# Tuning an antibody Fv against a Rathayibacter PLAT domain-containing protein

Target sequence: METDRDVVAILSLNANADDDGGHVEATLARPALPTAITFECLGDGVIDLEIGSLSTAGGPTTRTTTTLEAIDCADGPHEIDPASLGEKPISTVEATASNADGDTAWFLTIHGDINAS

Starting Fv, heavy and light variable domains: VH: DVQLQESGPSLVKPSQTLSLTCSVTGDSVSRGIWSWIRKFPGNRLEYMGYVDSGGDTYYNPSLKSRISITRDTSKNQYYLDLNSVTTEDTATYYCANFHLEYWGQGTLVTVSA VL: DIVLTQSPATLSVTPGNSVSLSCRASQSIGNYLHWYQQKSHESPRLLIKYVKYRASGIPSRFSGSGSGTDFTLSINSVETEDFGMYFCQQSDNLPLTFGGGTKLEIK

This is the structural model for those sequences.
């Protein structure tokens, strides 16, 4: 399975209703150019997602943010355009889920190319 | 379980270079992004800069000509050098991770003749 | 640089009462606003990240709200251990910047 090879970050959370979906951030072990992004949430509800990244490698620091609304958890894994985290190698990533009904569990998997810088 | 600890001189003379070490345990300085911050008398905090996993750096423009942040991955340490100090550089210096969640204990550096 | 302005500079409160601390950014910073507590002779302690998410181990009496340029840290039923300095910090743009702080002291 290609998903285990090239994985550069996994952001996941089990959030109760008080957390409104929750927030997770990570620093990548090495800068990487995003090549695939998937998001999955459990259950059959709907959730909003904001993802963000910071590129610190080579040249000026650049922040990219993308908001995705009304993700249907019943549809299984959602493919997100890698450009949603930018077109340069990234050093950090964060995800904020919101508008979840009750308790939720979700994870965001990022594949990347560590040789693209 | 990530722990950071600053070390270095507590007194530096004007015009000299202030040199500090951050020792990291529970994580590797070869991964991630590692920061220096200082707090002046009067409770003003200033972000100084970072070094990332590839050895690339960011420096606050207010310090760009005087600051250098380096690392030694074999010792799991990273360093701050601040050149040409004046009494205005008297502050408590902290090392921290990029998200500023883990901080060292801080070390007061006084710049005085 | 993004300037964060905190008010009031000092807030005197009797333990058990609730307080709100204000932070205003010089431009929109989205949700990239964080709150720290610092007691005398200690390093800063992260309280709230990304406006409203409590850091690990932070009591539920701490909460945050706001968006864009105006942000609030609320402390319900202040306890004696809560006295000290409170700073907001933005991570929307480099350099990272901090507010000037609010001192929370016993009335």

The target was a PLAT domain-containing protein from an unclassified Rathayibacter, possibly just one domain of it. The site lay mostly on strands, which presented the target's His23, Glu25, Thr27, Glu50, Leu54, Arg63, Thr92 and Glu94, with loops supplying Asp20, Ala29, Thr56 and Thr61.

Every structure and binding outcome here came from a prediction model, and none was measured at the bench. Numbering runs sequentially along each chain, without an antibody scheme. Each round mutated the incumbent, meaning the best design up to that point.

## Round 1

Heavy-chain arginine 31 went to glycine and light-chain tyrosine 32 to alanine. The arginine had rested against the target's Ala29. The tyrosine had lain across the target's Arg63, Thr65 and Glu94, hydrogen-bonding to the last.

Once these mutations were in, the Fv was predicted to bind far more loosely. The model could not place it reliably. Both changes removed a large contacting side chain, so this round could not apportion the loss.

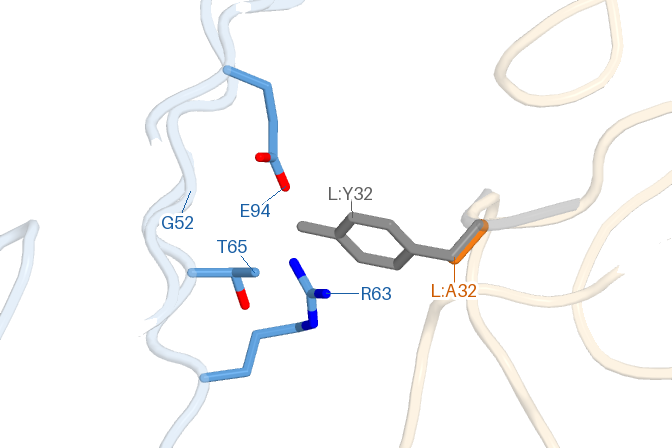
Light-chain tyrosine 32 to alanine, overlaid on the earlier pose, with the old side chain gray, the new one orange and the target's Arg63, Thr65 and Glu94 blue. The close-ups each come from a single predicted structure, whose polar contacts are dashed; the description keeps to bonds found in a majority of the models.

## Round 2

The same positions changed differently: heavy-chain arginine 31, beside the target's Ala29, to leucine, and light-chain tyrosine 32, over the target's Arg63, to glycine.

This variant was computed to be a much weaker binder than the incumbent, with no dependable pose. Leucine kept some bulk on the heavy chain, but that evidently could not rescue a design lacking the light-chain ring.

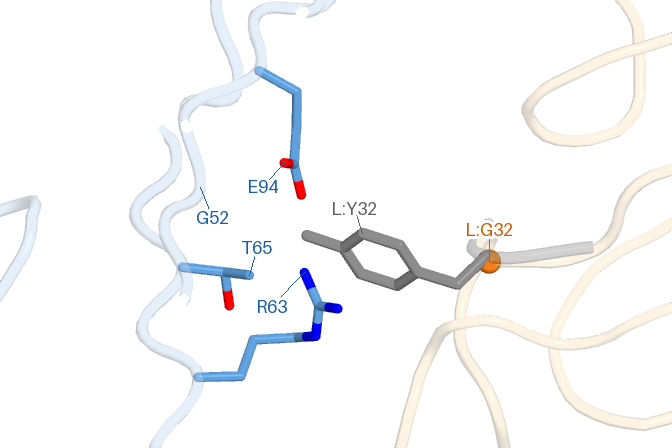
Light-chain tyrosine 32 to glycine, overlaid on the earlier pose near the target's Arg63, Thr65 and Glu94.

## Round 3

Light-chain tyrosine 53 went to leucine and light-chain leucine 94 to alanine. The tyrosine, in CDR-L2, had covered the target's Gly22, His23 and Thr96, while the leucine, in CDR-L3, had touched its Thr61.

Predicted affinity fell steeply, and no trustworthy complex emerged. A flat ring probably suits the shallow surface by a glycine better than a branched side chain does, though the shortened CDR-L3 residue could also have been responsible.

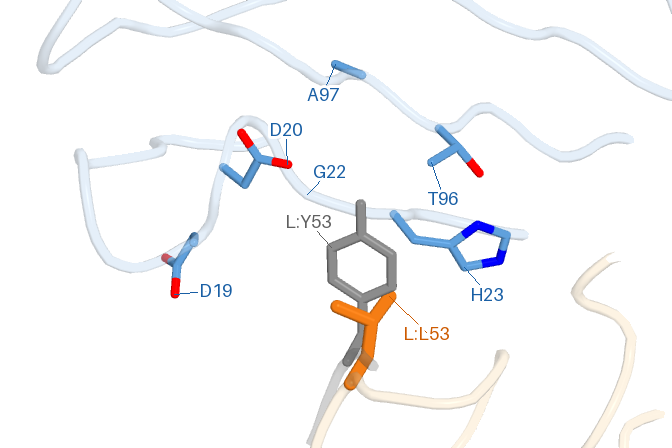
Light-chain tyrosine 53 to leucine, with the target's Asp20, Gly22, His23 and Thr96.

## Round 4

Light-chain tyrosine 32 alone went to glutamine, at the spot where it met the target's Arg63, Thr65 and Glu94.

The variant was expected to bind far more weakly than the incumbent, and its orientation was left uncertain. Glutamine can hydrogen-bond but has no aromatic face to lay against an arginine, which suggested that polarity alone was not enough.

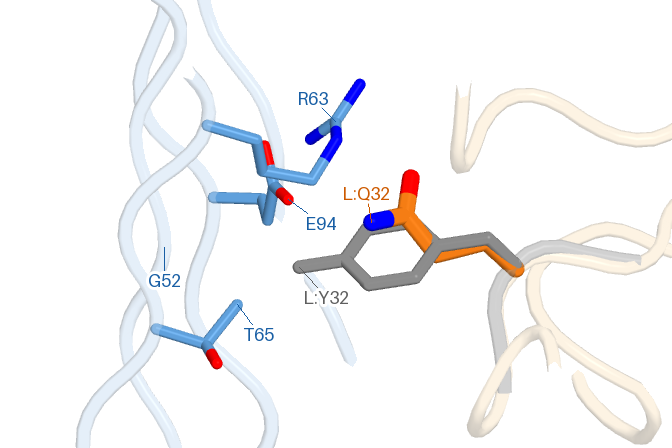
Light-chain tyrosine 32 to glutamine, overlaid on the earlier pose beside the target's Arg63, Thr65 and Glu94.

## Round 5

Heavy-chain serine 53 went to arginine and heavy-chain histidine 99 to phenylalanine. The serine had hydrogen-bonded to the backbone of the target's Ala29, and the histidine, in CDR-H3, had sat against its Glu25 and Thr92.

Modelled binding deteriorated badly, leaving no credible pose to inspect. Arginine may have been too large for a position so near the target's backbone, but the two mutations were not separated.

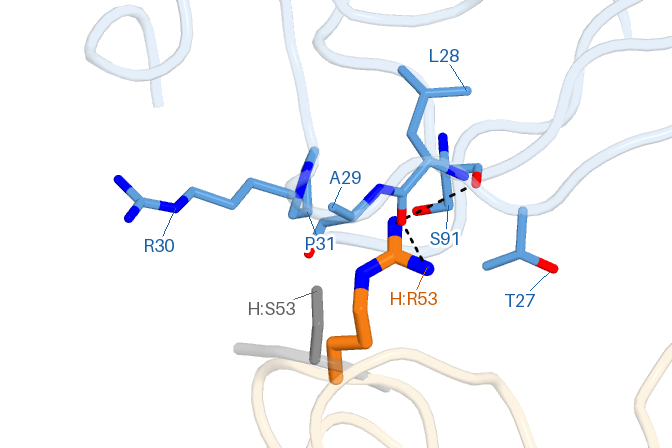
Heavy-chain serine 53 to arginine, alongside the target's Thr27 through Pro31 and Ser91.

## Round 6

Light-chain tyrosine 32 went to aspartate and light-chain serine 91 to tyrosine. Both had engaged the target's Arg63, the tyrosine with its side chain and the serine through a backbone hydrogen bond.

With this pair, the Fv was predicted to hold the target much more loosely, and it found no settled position. Aspartate might complement the target's Arg63, but it would also approach the target's acidic Glu94. A ring supplied from CDR-L3 apparently did not replace the one removed.

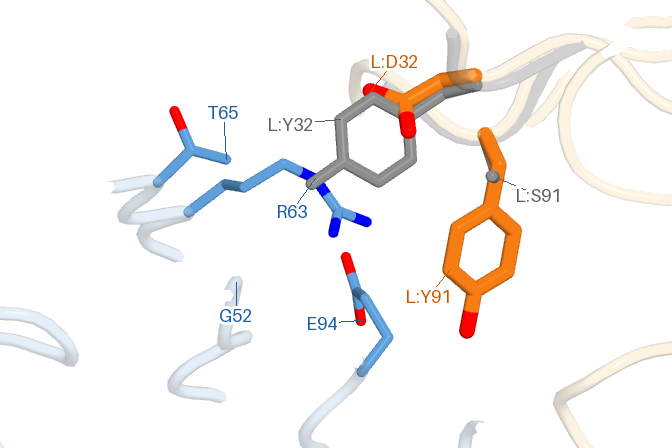
Light-chain tyrosine 32 to aspartate and serine 91 to tyrosine, overlaid on the earlier pose by the target's Arg63, Thr65 and Glu94.

## Round 7

Light-chain tyrosine 32 went to glycine by itself, removing the side chain that had spanned the target's Arg63, Thr65 and Glu94.

The model made this by far the weaker binder and could not dock it convincingly. This mutation was therefore enough to account for round 2, whatever the heavy-chain leucine had done.

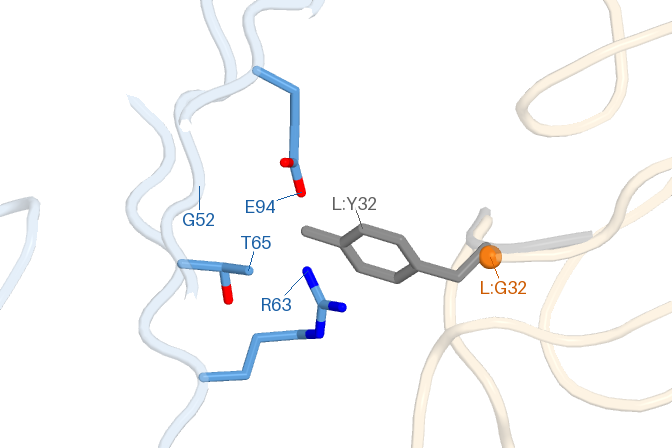
The single mutation of light-chain tyrosine 32 to glycine, overlaid on the earlier pose with the target's Arg63, Thr65 and Glu94.

## Round 8

Heavy-chain threonine 57 went to proline and light-chain asparagine 93 to aspartate. Neither original residue had made a consistent contact with the target.

Computed affinity dropped. The new residues made no consistent contact either, so the interface offered no explanation. Proline's backbone constraint or the added charge might have disturbed neighbouring loop residues.

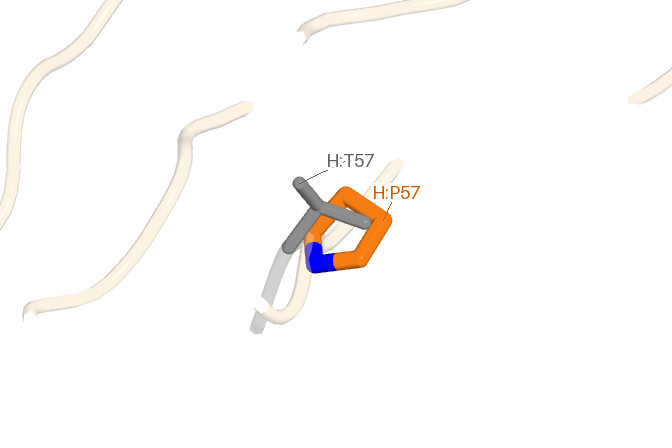
Heavy-chain threonine 57 to proline, with no target residue near enough to be drawn.

## Round 9

Light-chain asparagine 31, in CDR-L1, went to arginine. It had hydrogen-bonded to the target's Glu50.

The variant was expected to bind more tightly, and it became the incumbent. Arginine formed a salt bridge with the target's Glu50, and elsewhere heavy-chain Tyr50 gained a hydrogen bond to the target's Thr61. The likely benefit was that a long, positive side chain complemented the carboxylate better than a neutral amide had.

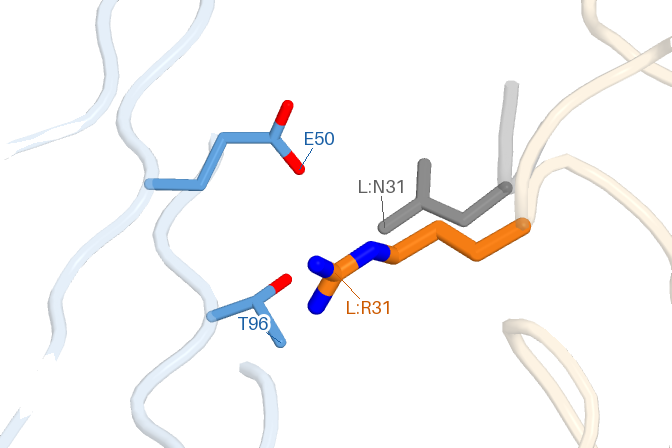
Light-chain asparagine 31 to arginine, with the target's Glu50 and Thr96.

## Round 10

Heavy-chain isoleucine 33 went to glycine and light-chain lysine 52 to arginine. The isoleucine had leaned on the target's Thr27, while the lysine only grazed its Asp20 in the new incumbent.

Predicted binding worsened sharply, and the complex could not be modelled with confidence. Since lysine to arginine preserved the charge, the missing isoleucine bulk was the likelier cause, although it was not tested alone.

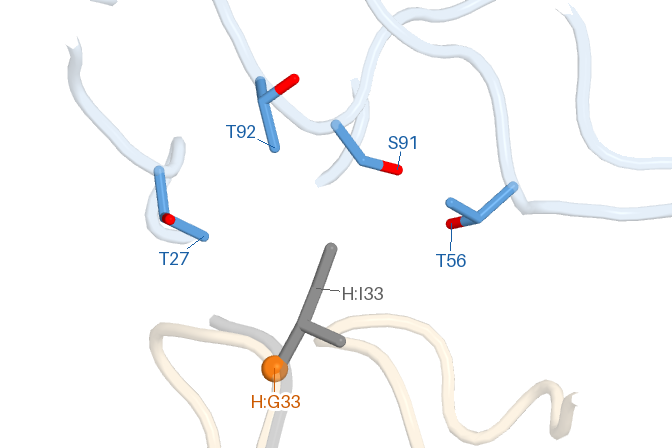
Heavy-chain isoleucine 33 to glycine, overlaid on the earlier pose near the target's Thr27, Thr56 and Thr92.

## Round 11

Light-chain serine 91 went to glutamate. Its backbone had hydrogen-bonded to the target's Arg63.

The mutated Fv was predicted to bind about as before, so the incumbent stayed. Glutamate kept the backbone bond and added a salt bridge to the same arginine. Light-chain Tyr32 also gained a hydrogen bond to the target's Thr65, and light-chain Lys49 settled against its Glu25. The extra contacts did not explain the flat result, though the cost of stripping water from a carboxylate may have offset them.

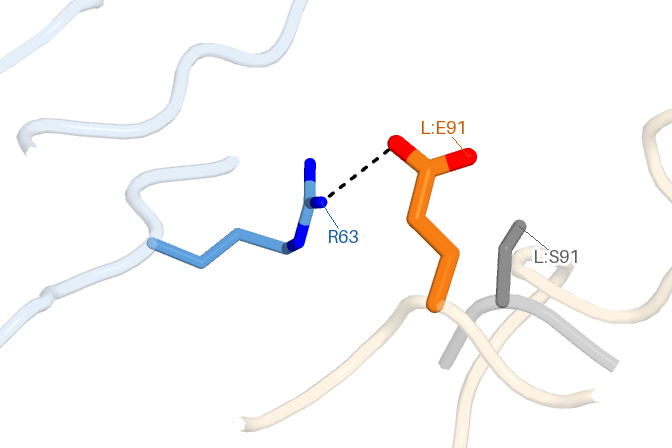
Light-chain serine 91 to glutamate, next to the target's Arg63.

## Round 12

Light-chain tyrosine 32 went to phenylalanine. In the incumbent it had touched the target's Arg63 and Glu94, with a hydrogen bond to the glutamate.

This was the weaker binder in the prediction. The ring stayed on the target's Arg63 but lost its Glu94. At the target's Glu25, light-chain Tyr50 gained a hydrogen bond while light-chain Lys49 lost its salt bridge. The setback was milder than with glutamine or glycine, suggesting that the ring did most of the work and the hydroxyl added to it.

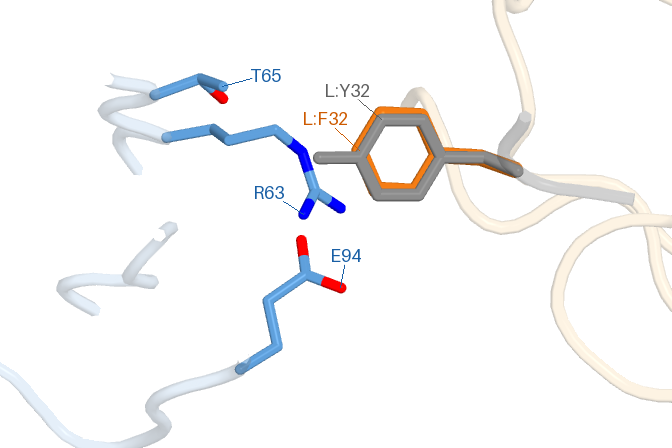
Light-chain tyrosine 32 to phenylalanine, with the target's Arg63, Thr65 and Glu94.

## Round 13

Heavy-chain arginine 31 went to glycine and heavy-chain aspartate 52 to threonine. The arginine had contacted the target's Ala29, and the aspartate had hydrogen-bonded to its Thr56.

Modelled affinity plunged, and no reliable arrangement was found. Threonine may have been unable to reproduce the carboxylate's hydrogen bond, but this pair could not show which change mattered.

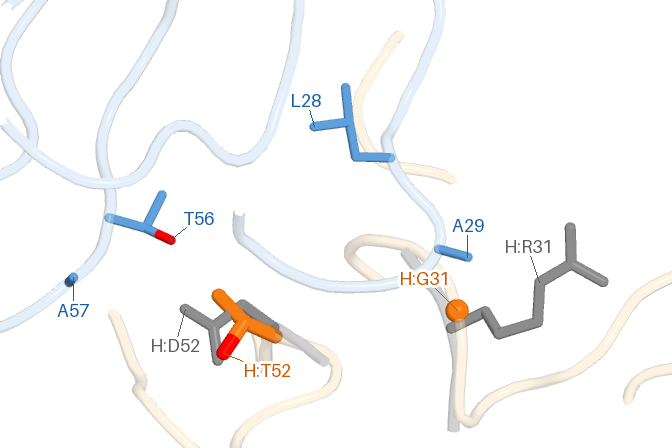
Heavy-chain aspartate 52 to threonine and arginine 31 to glycine, with the target's Leu28, Ala29, Thr56 and Ala57.

## Round 14

Heavy-chain aspartate 52 went to lysine and light-chain leucine 94 to phenylalanine. Their partners on the target had been Thr56 and Thr61, respectively.

The variant was expected to bind much more weakly, again without a convincing pose. Lysine replaced a short hydrogen-bond acceptor with a long donor. Two large losses now involved heavy-chain Asp52, although the bulkier phenylalanine could have contributed here.

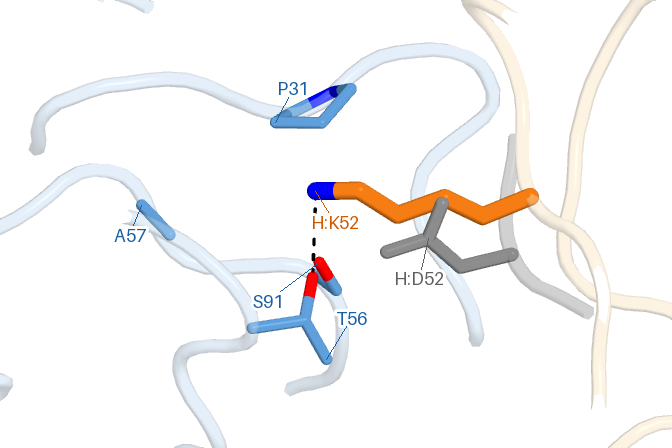
Heavy-chain aspartate 52 to lysine, near the target's Pro31, Thr56 and Ala57.

## Round 15

Heavy-chain histidine 99 went to phenylalanine and light-chain leucine 94 to glutamate. The histidine had lain against the target's Glu25 and Thr92, and the leucine against its Thr61.

Predicted binding improved, and both mutations joined light-chain Arg31 in the incumbent. Phenylalanine kept the histidine's partners and reached the target's Ala26 and Thr27 too. Glutamate stayed against the target's Thr61 and added a hydrogen bond to it. Light-chain Tyr50 gained a hydrogen bond to the target's Glu25, while light-chain Tyr32 stopped packing against the target's Glu94.

Broader strand coverage and a partner for the threonine hydroxyl were both plausible gains, and neither was isolated. The result also cast suspicion on the arginine in round 5.

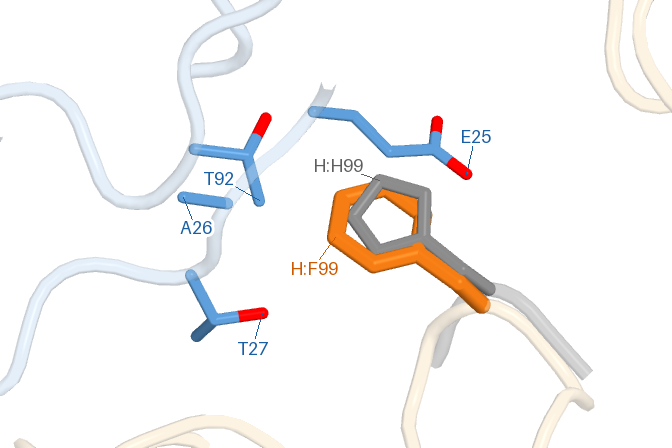
Heavy-chain histidine 99 to phenylalanine, with the target's Glu25, Ala26, Thr27 and Thr92.

## Round 16

Heavy-chain serine 53 went to arginine and light-chain serine 91 to alanine. The first had only brushed the target's loop from Leu28 to Pro31, and the second had made its backbone bond to the target's Arg63.

With these adopted, the Fv was computed to bind far more loosely. Yet the arginine hydrogen-bonded to the backbone of the target's Leu28, Ala29 and Ser91 and touched its Pro31, and alanine kept the backbone bond. Elsewhere, heavy-chain Arg31 lost the target's Ala29, and light-chain Asp92 lost a salt bridge to its Arg63. Taken with round 5, this suggested that accommodating the arginine cost more than its new bonds returned, though it never appeared alone.

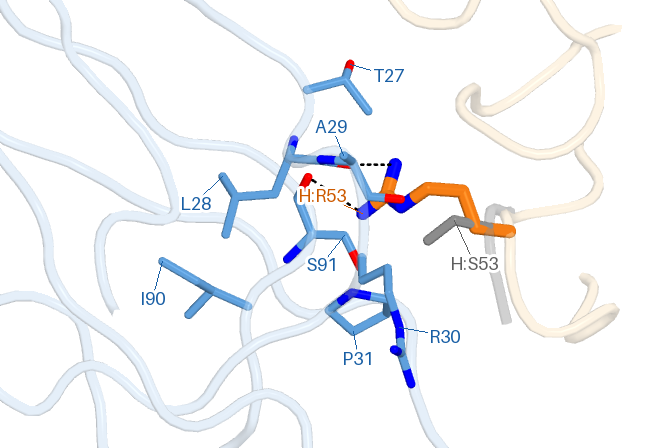
Heavy-chain serine 53 to arginine, among the target's Leu28, Ala29, Pro31 and Ser91.

## Round 17

Heavy-chain arginine 31 went to glycine and heavy-chain glycine 32 to asparagine. The arginine had rested on the target's Ala29, while the glycine had skimmed its Thr27, Leu28 and Ala29.

The prediction made this the stronger binder, and it took over as incumbent. Both new residues touched the target only lightly. The gains appeared in CDR-H2, where heavy-chain Ser53 hydrogen-bonded to the backbone of the target's Leu28 and heavy-chain Asp56 met its Ala57. Reshaping CDR-H1 may have let that neighbouring loop sit closer. In hindsight, this glycine was probably not the main problem in rounds 1 and 13.

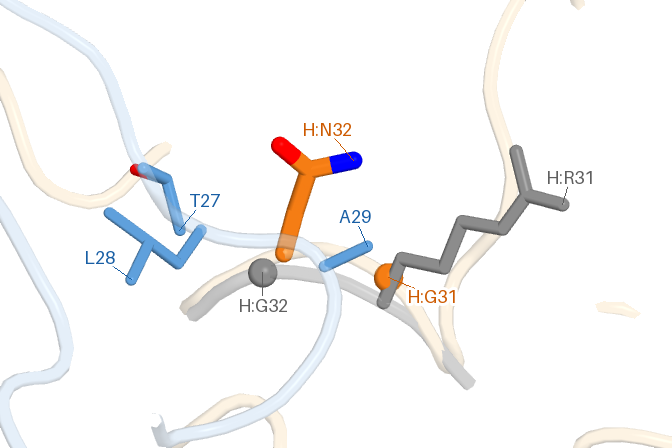
Heavy-chain arginine 31 to glycine and glycine 32 to asparagine, with the target's Thr27, Leu28 and Ala29.

## Round 18

Heavy-chain glycine 31 went to phenylalanine and heavy-chain phenylalanine 99 to tyrosine. The glycine had been in faint contact with the target's Thr27 through Ala29, and the phenylalanine had covered its Glu25, Ala26 and Thr92.

Predicted affinity fell, so the incumbent stayed. The new phenylalanine met the target's Ala29, tyrosine added a hydrogen bond to the backbone of its Ala26, and heavy-chain Asn32 pressed against its Thr27. However, heavy-chain Ser53 lost its bond to the target's Leu28. Renewed bulk in CDR-H1 may have undone the closer fit, although the tyrosine could not be excluded.

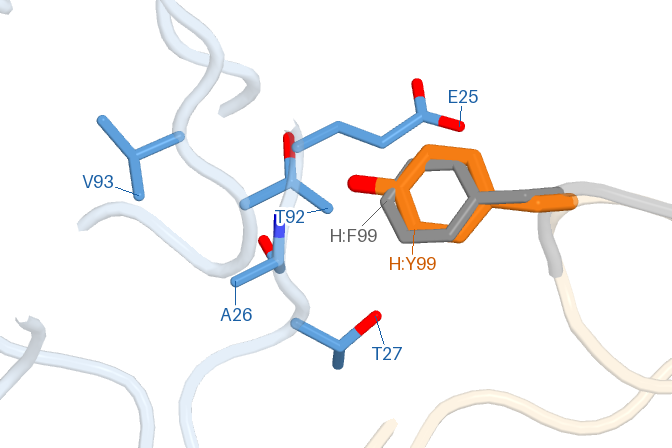
Heavy-chain phenylalanine 99 to tyrosine, with the target's Glu25, Ala26, Thr27 and Thr92.

## What this target wants

The best design was the round 17 variant, predicted to bind far better than the starting Fv and with a confidently modelled interface. It carried heavy-chain Gly31, Asn32 and Phe99 with light-chain Arg31 and Glu94.

Final sequence: VH: DVQLQESGPSLVKPSQTLSLTCSVTGDSVSGNIWSWIRKFPGNRLEYMGYVDSGGDTYYNPSLKSRISITRDTSKNQYYLDLNSVTTEDTATYYCANFFLEYWGQGTLVTVSA VL: DIVLTQSPATLSVTPGNSVSLSCRASQSIGRYLHWYQQKSHESPRLLIKYVKYRASGIPSRFSGSGSGTDFTLSINSVETEDFGMYFCQQSDNEPLTFGGGTKLEIK

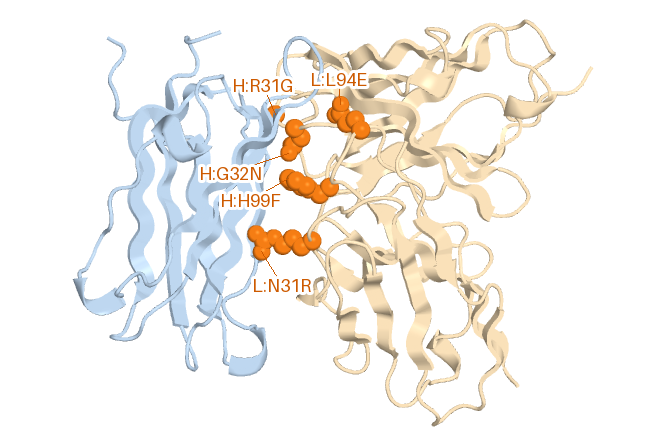
The whole final complex, with the target pale blue, the binder pale orange and side chains that differ from the start as orange spheres.

On the light chain, the predictions favored tyrosine at 32 against the target's Arg63 and arginine at 31 opposite its Glu50, the best-supported choices because single mutations tested them. The tyrosine's hydrogen bond to the target's Glu94 did not persist in the final model, but its ring contact did. Light-chain Ser91 and Asp92 also held the target's Arg63, and light-chain Glu94 bonded to its Thr61. Light-chain Tyr50 and Tyr53 covered the area around the target's His23, with light-chain Lys52 pairing with its Asp20.

On the heavy chain, the favored design laid hydrophobic side chains over the target's strands: Ile33 on the target's Thr27, Phe98 on its Leu54 and Thr92, and Phe99 on its Glu25, Ala26 and Thr92. Heavy-chain Tyr50 and the short, polar Asp52, Ser53 and Asp56 hydrogen-bonded to the target's loops, with glycine at heavy-chain 31 perhaps leaving them room.

The predictions argued most firmly against removing the ring at light-chain 32. On evidence from paired mutations, they also disfavored trimming heavy-chain Ile33 or light-chain Tyr53, replacing heavy-chain Asp52, and putting arginine at heavy-chain 53. An added salt bridge or hydrogen bond did not guarantee a predicted gain, so check what the rest of the interface gives up for it.